Tuning a Minibinder for a Streptomyces DUF2267 Protein

The target is a DUF2267 domain-containing protein from Streptomyces.

Target sequence: MTATTTPGRPHAYDAAPREHSADFREFVSRVQADGLYRSAEYAGEVVRTVLEGLGAQVTGDERVELAGLLPREAAEAFVSRAPGLRPLSGFGFVQDLAARRGTGPGPARWDAGSVLRQVARVAGPDLTGRILAGLPEGYALLFGVAQLVRRNRVPVG

Starting binder sequence: MRVTVKSDARGRKEEHYADIDPDDPEDMELAAEMLALHFMLFPSITAEILRAAVETIRRHGEPVTVTVEPSGSIYLRDGEGRLIAEFLPP

The predicted pose of the binder on its target:
């Protein structure tokens, strides 16, 4: 028996304990369904890429809170980039995503929506609202929030 | 005035809106940004589309809709779907 490292068994010896978490698989499944992606593998790539981008934008306590709510693999992508180095508008976020994905802006806009709507679901309305308060107004659209509201621009006084 | 964008792409529906004062340039900028981001159109184009829509609403007193085609052609329509204006690529 000791010599039986059969082809039917190799996938179980080291990889199985490090497969994607059930929470991550469900997150990706929801993204795949909403985004109509051809495979879970492709949807997972979209998830990672969008969350890396979001992680470059979200700062402060809200960053820590979101990382604690995301599935492990999603949280790892989210925290993989240093935040705040190059602030982007919602439009710029999609342009940057298009460049990193090697796609046009239309598909990138679609990808951003597919992932960030699920982030909003996981975060819940309170944390989502606090995250959006620290971002340019257009991000509300990407998170699937129905109403865009102008940031308070009236000076105190 | 409520500016609304809607889409139904392959069964995925999106709807967003902003309540704006069309005489407030900052409110108009917000609405133009919403259009720009929703359609991934240049902000100068969405600002032009929004100004035309406001002008049409003031003249006719009814809402308008915007259709953006893959060709880059953009159409404004009234509540009955009638064409009001078009913005064609060069």
């Amino acid at each position: 028996m000791t010599a039986t490292t059969t082809p039917g068994r190799p996938h179980a010896y080291d990889a199985a304990p490090r497969e994607h978490s059930a929470d991550f698989r469900e997150f990706v499944s929801r993204v795949q369904a909403d985004g109509l992606y051809r495979s879970a593998e492709y949807a997972g790539e979209v998830v990672r890429t969008v969350l890396e981008g979001l992680g470059a934008q979200v700062t402060g306590d809200e960053r820590v809170e979101l990382a604690g709510l995301l599935p492990r693999e999603a949280a790892e992508a989210f925290v993989s980039r240093a935040p705040g180095l190059r602030p982007l508008s919602g439009f710029g976020f999609v342009q940057d995503l298009a460049a990193r994905r090697g796609t046009g802006p239309g598909p990138a806009r679609w990808d951003a929506g597919s992932v960030l709507r699920q982030v909003a679901r996981v975060a819940g309305p309170d944390l989502t609202g606090r995250i959006l308060a620290g971002l340019p107004e257009g991000y509300a659209l990407l998170f699937g929030v129905a109403q865009l509201v102008r940031r308070n621009r009236v000076p105190v006084g | 005035m409520r500016v609304t964008v809607k889409s139904d792409a392959r069964g995925r529906k999106e709807e967003h809106y902003a309540d704006i004062d069309p005489d407030d340039p900052e409110d108009m900028e917000l609405a133009a940004e919403m259009l720009a981001l929703h359609f991934m159109l240049f902000p100068s184009i969405t600002a032009e589309i929004l100004r035309a829509a406001v002008e049409t609403i003031r003249r006719h007193g009814e809402p308008v809709t915007v259709t953006v085609e893959p060709s880059g052609s953009i159409y404004l329509r009234d509540g009955e779907g009638r064409l009001i204006a078009e913005f064609l690529p060069p």

Every structure and binding outcome here is a computed prediction, not a measurement.

Should the variant E14→L, E33→K and L37→A be considered a downgrade from the starting design?

Prediction: Yes, a severe downgrade. In the starting binder, E14 on the second strand forms a salt bridge with target R109. On the first helix, E33 lies near the like-charged target E137, and L37 nestles among target G90, G138, L141 and L142. The variant cannot be placed reliably on the target. Losing the charge pair or the leucine's bulk could be responsible, but the mutations' effects cannot be separated.

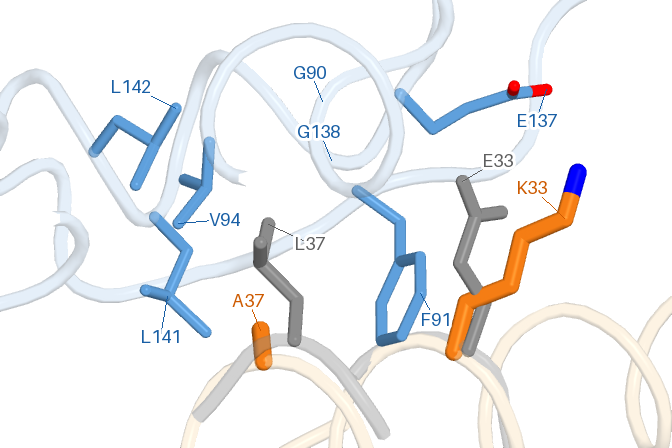
Binder L37→A and E33→K are overlaid on the earlier pose near target F91, E137 and L141, with old side chains gray, new ones orange and target residues blue. These views use one predicted model apiece and draw its polar contacts as dashes; only those that persist from model to model count as bonds in the text.

Does combining H16→Y, Y17→H and M40→Y strengthen predicted binding?

Prediction: No, modelled binding gets much weaker. Binder H16 originally hydrogen-bonds to the backbone of target V145, while binder Y17 pairs backbone to backbone with target A146 and L148. On the helix, binder M40 fits against target F91, V94, P105 and R109. No dependable complex emerges for the variant. A rigid tyrosine may fit poorly where flexible methionine sat, though the strand mutations could matter as much.

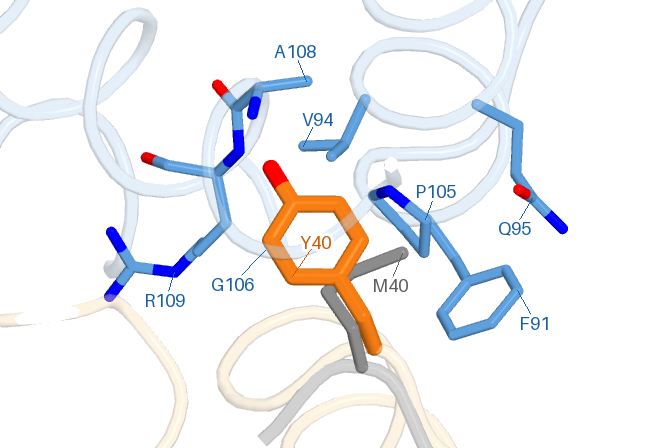
Binder M40→Y is overlaid on the earlier pose beside target F91, V94, P105 and R109.

At a best estimate, do R10→Y, E14→V and Y17→E together strengthen, weaken or preserve binding?

Prediction: They weaken it greatly, by this estimate. Beforehand, the binder's loop residue R10 touches target L36, its E14 pairs with target R109, and its Y17 lies against target A146 and Q147. The variant's position is uncertain. It gives up both a salt bridge and an aromatic side chain on the strand, and either loss might contribute.

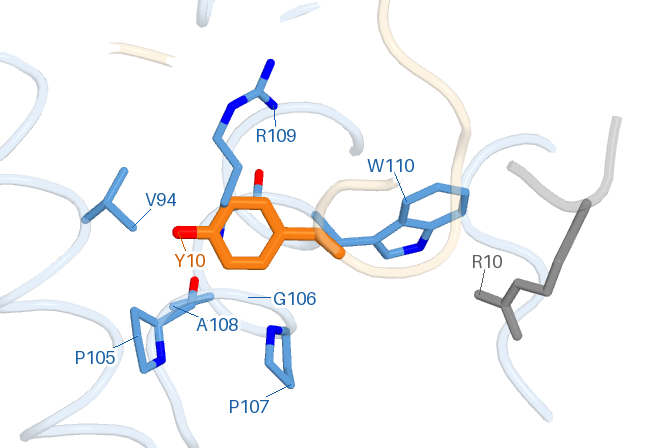
Binder R10→Y is overlaid on the earlier pose, with target P105, R109 and W110 drawn.

Would M34→A be expected to hurt the binder's grip?

Prediction: Yes, it would weaken binding sharply. Binder M34, on the first helix, rests against target L148, and alanine still reaches that residue. Elsewhere, binder E14 gains a salt bridge with target R117, while binder D19 loses its hydrogen bond to target Q147. Merely touching the leucine seems insufficient, so the position probably needs a larger nonpolar side chain to fill the space.

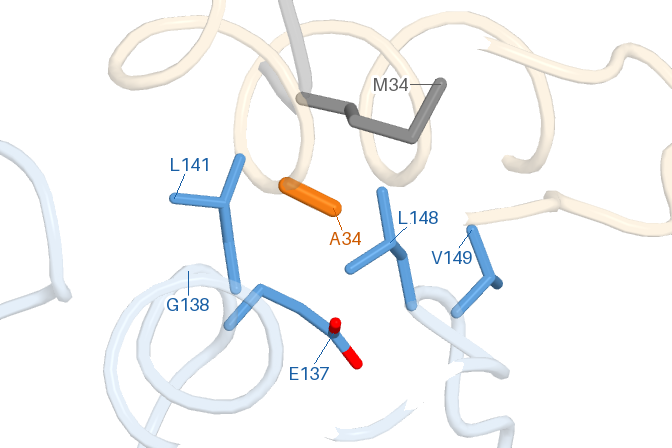
Binder M34→A is shown with target L141, L148 and V149.

Is H38→R predicted to improve on the running best, still the starting design?

Prediction: No, it is a large step backward. Binder H38, also on the first helix, only grazes target R109 and L141, and with arginine there is no trustworthy bound arrangement. A long, positive side chain may be repelled by target R109 or crowd its surroundings.

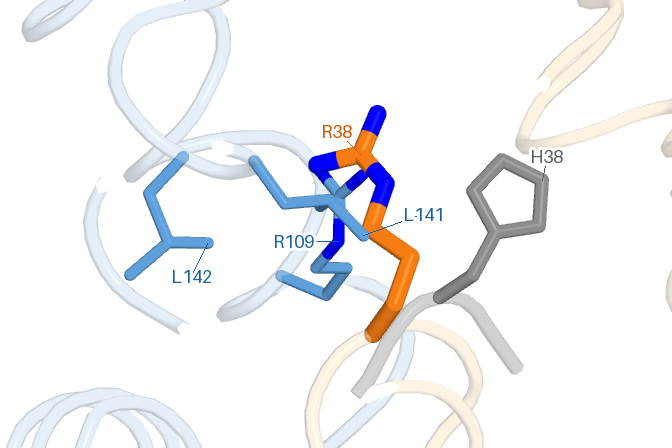
Binder H38→R is overlaid on the earlier pose near target R109, L141 and L142.

Is modelled binding preserved, improved or reduced following E26→L?

Prediction: Greatly reduced. Binder E26, early in the first helix, lies against target R150 and forms a salt bridge with it, as binder D24 and D27 also do. The leucine variant finds no convincing placement. Leucine offers nonpolar surface but no negative charge, which suggests that the acidic cluster around this arginine helps anchor the binder.

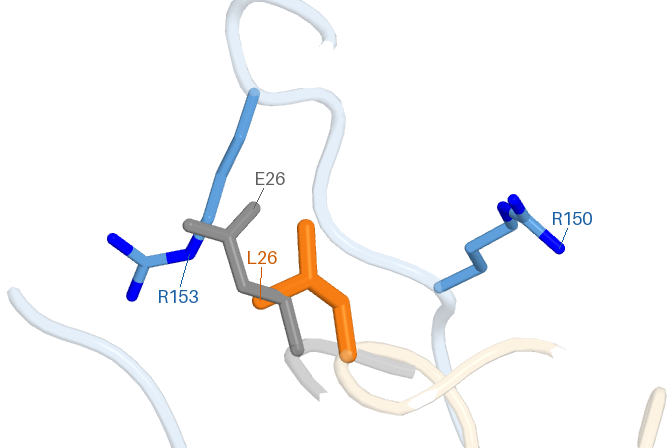
Binder E26→L is shown with target R150 and R153.

Should E33→V be considered a downgrade from the running best?

Prediction: No, an upgrade. Binder E33 sits close to target E137, whereas valine just brushes target G138. On the strand, binder R12 gains contact with target S114, and binder H16 trades target G144 for A146 and L148. Since valine itself touches so little, the benefit may come from relieving repulsion in this pose and letting the strand resettle. This variant becomes the running best.

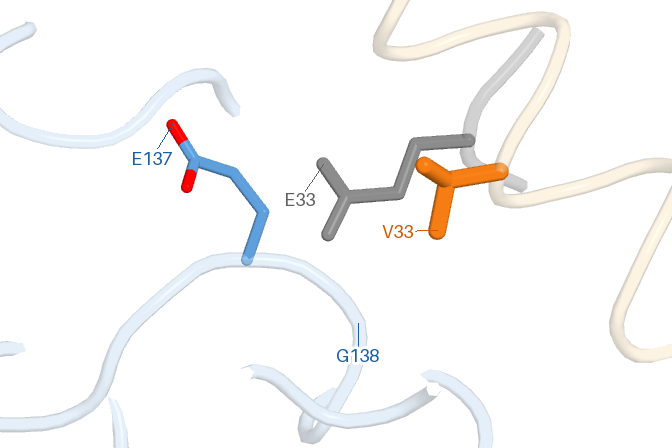
Binder E33→V is shown with target E137 and G138.

Does combining Y17→W, V33→E and E62→G strengthen predicted binding?

Prediction: Yes, it strengthens modelled binding. Binder W17 keeps the backbone pairing with target A146 and L148, and brings a larger ring to target A146 and Q147. The restored binder E33 now leans on target F91 and hydrogen-bonds to the backbone of target G90 and F91, apparently a better setting for an acid than it had before. Binder A18 also gains contact with target L148. Binder position 62, in a loop, has no lasting contact before or after. No single mutation can take the credit, and all three pass into the new running best.

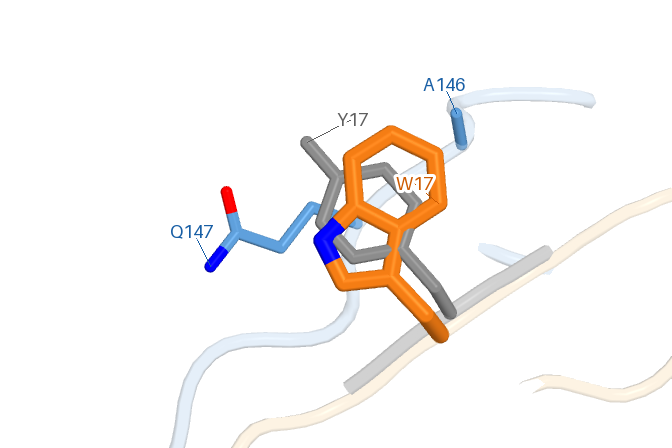
Binder Y17→W is shown with target A146 and Q147.

At a best estimate, does E33→I strengthen, weaken or preserve binding?

Prediction: It weakens binding, by this estimate. Isoleucine cannot make glutamate's side-chain hydrogen bonds to target G90 and F91, and it only skims target E137 and G138. Valine's earlier benefit probably reflects a different context: it replaces a glutamate near a like charge, while isoleucine replaces one with useful partners.

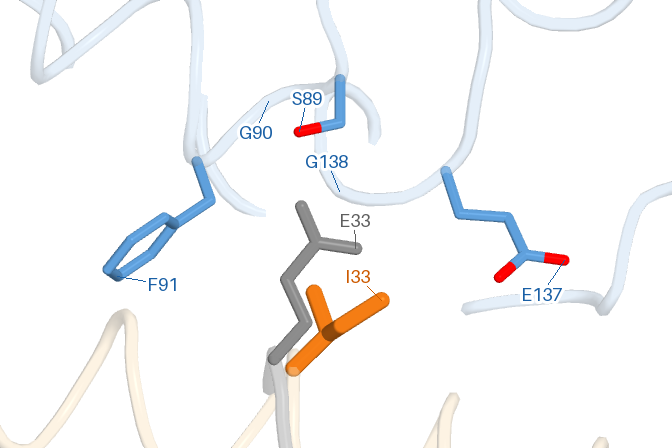
Binder E33→I is shown with target G90, F91, E137 and G138.

Would A31→L, S71→N and E80→D be expected to hurt the binder's grip?

Prediction: No, binding should hold steady. Binder position 31 is on the first helix, and 71 and 80 are in loops. None engages the target consistently with either side chain, which likely explains the neutral result. These mutations are not kept.

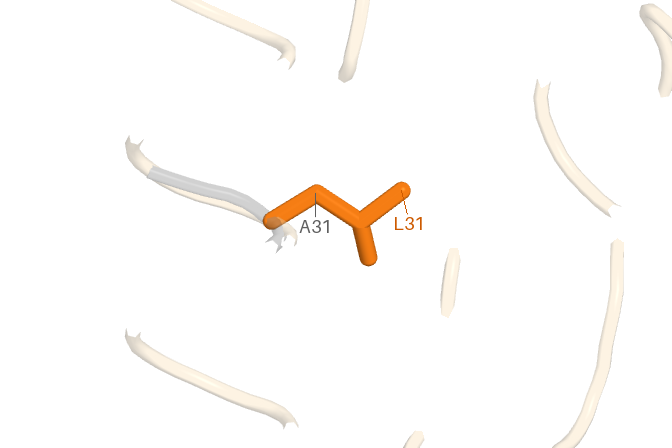
Binder A31→L is shown, with no target residue near enough to draw.

Is L30→A predicted to improve on the running best?

Prediction: No, it is a major step backward. From the first helix, binder L30 spans target E137, L148 and R150, but alanine reaches only E137. Binder H16 also loses its hydrogen bond to the backbone of target L141. As at binder position 34, trimming a nonpolar side chain beside target L148 appears to leave the interface underfilled.

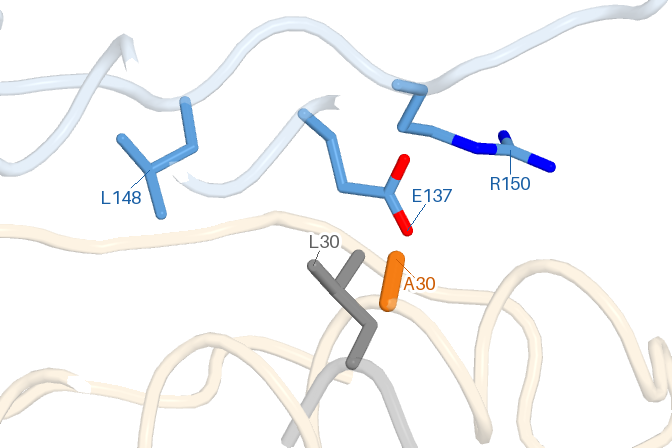
Binder L30→A is shown with target E137, L148 and R150.

Is modelled binding preserved, improved or reduced following R10→G?

Prediction: Preserved. Binder R10 lies against target L36 and W110, while glycine retains only a faint contact with L36. Elsewhere, binder D27 gains a salt bridge with target R153. The loop's contacts seem dispensable, or their loss is offset. The running best is unchanged.

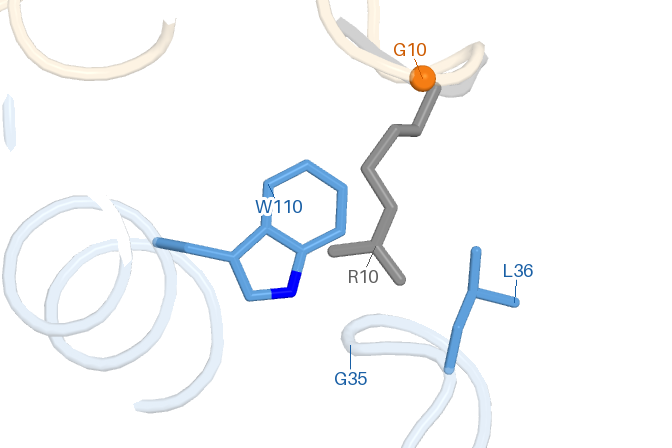
Binder R10→G is shown with target G35, L36 and W110.

Should the variant R12→K, E33→K and H38→Y be considered a downgrade?

Prediction: Yes, a steep downgrade. Binder R12, on the second strand, forms a salt bridge with target D34 and hydrogen-bonds to target S114 and the backbone of D34 and W110. Binder E33 bonds to target G90 and F91, and binder H38 hardly meets target L141. The variant has no reliable docked structure. Lysine keeps arginine's charge without its broad hydrogen-bonding head, and at position 33 it reverses the charge. Either change could be costly, as could the tyrosine.

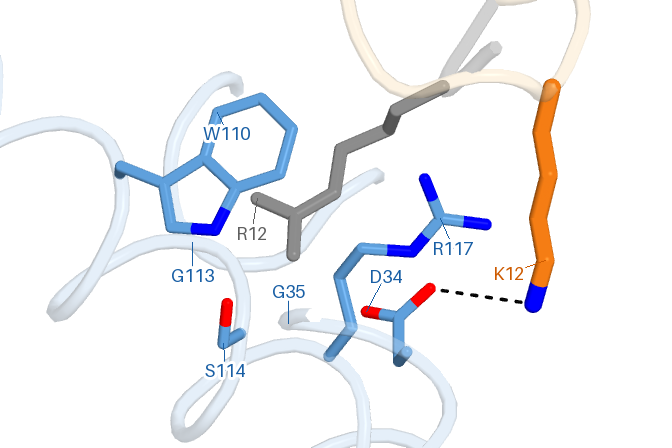
Binder R12→K is shown with target D34, W110, S114 and R117.

Does R10→Q strengthen predicted binding?

Prediction: No, modelled binding stays about the same. Glutamine keeps the contact with target W110 and lets go of target L36. Together with the glycine result, this suggests that the binder needs no positive charge here. The running best keeps R10.

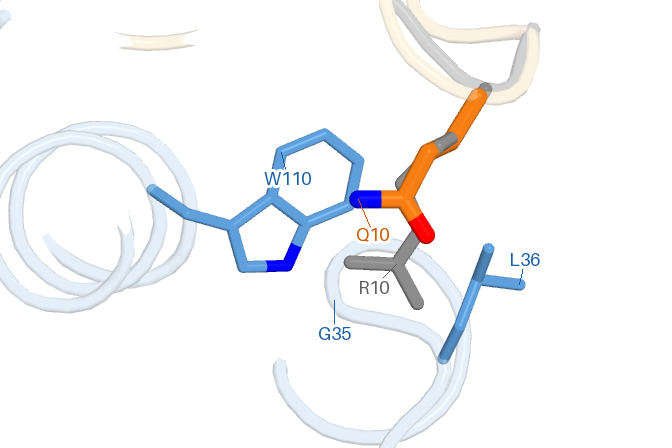
Binder R10→Q is shown with target G35, L36 and W110.

At a best estimate, does H38→A strengthen, weaken or preserve binding?

Prediction: It preserves binding, by this estimate. The slight contact between binder H38 and target L141 disappears, and binder H16 shifts its hydrogen bond from the backbone of target L141 to that of V145. The earlier arginine therefore probably does harm through its own charge or length, rather than by removing histidine. The alanine is not carried forward.

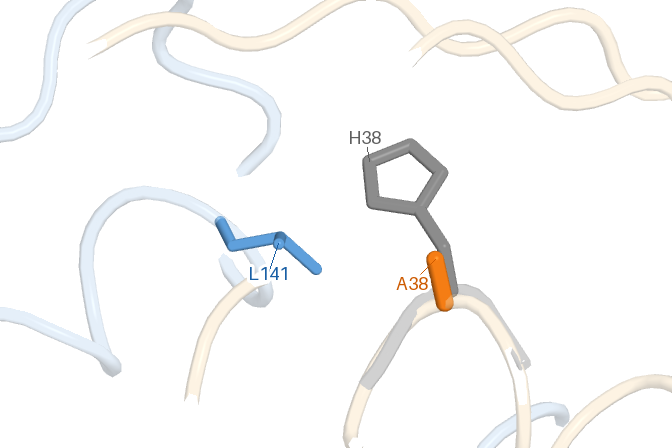
Binder H38→A is shown with target L141.

Is modelled binding preserved, improved or reduced following W17→M, A18→R and M34→I?

Prediction: Heavily reduced. In the running best, binder W17 pairs with the backbone of target A146 and L148, binder A18 touches target L148, and binder M34 contacts target L141 and L148. The variant cannot be positioned with confidence. Removing the ring, adding a charge beside a leucine and putting a branched residue in the helix could each disturb this patch.

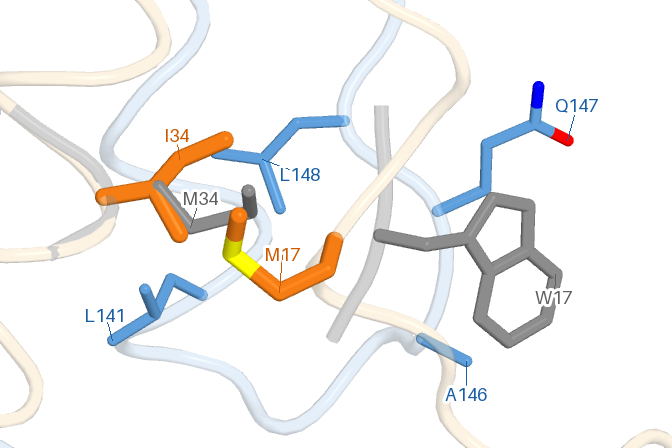
Binder W17→M and M34→I are overlaid on the earlier pose near target L141, A146, Q147 and L148.

The best design overall comes from the Y17→W, V33→E and E62→G variant. Because position 33 returns to glutamate, it differs from the start only by Y17→W and E62→G. It is predicted to bind far better than the start, with a confidently modelled interface.

Final binder sequence: MRVTVKSDARGRKEEHWADIDPDDPEDMELAAEMLALHFMLFPSITAEILRAAVETIRRHGGPVTVTVEPSGSIYLRDGEGRLIAEFLPP

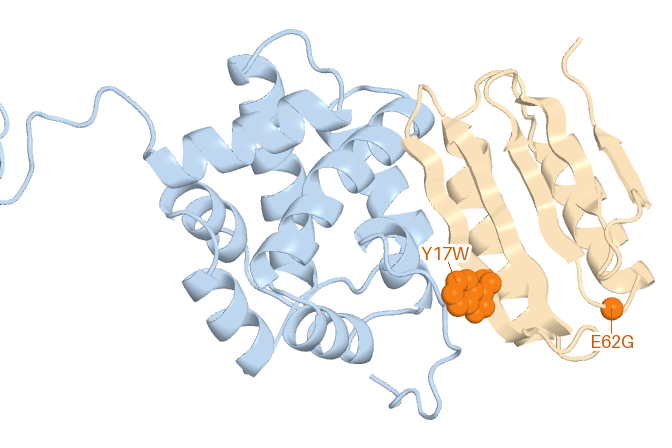
The whole final complex is shown with the target pale blue, the binder pale orange, and the changes Y17→W and E62→G as orange spheres.

The predictions favor a binder whose strand pairs with the backbone of target A146 and L148, with an aromatic residue at binder position 17. Tryptophan appears in the best design, though its effect is never separated from E62→G. On the helix, they favor sizeable nonpolar side chains at binder 30 and 34, against target L148, and an acid at binder 26, facing target R150. Glutamate suits binder 33 when it can reach the backbone of target G90 and F91, and seems less welcome beside target E137.

The best design also keeps binder R12 at target D34 and S114, binder E14 at target R109, binder H16 at target L141, and nonpolar binder L37 and M40 around target F91, although these positions are changed only in combinations. Binder position 10 tolerates glycine or glutamine, and 38 tolerates alanine. The predictions argue against shrinking binder 30 or 34 to alanine, replacing the acid at 26 with leucine, or putting arginine at 38, and lysine at 33 appears only in combinations that fare badly.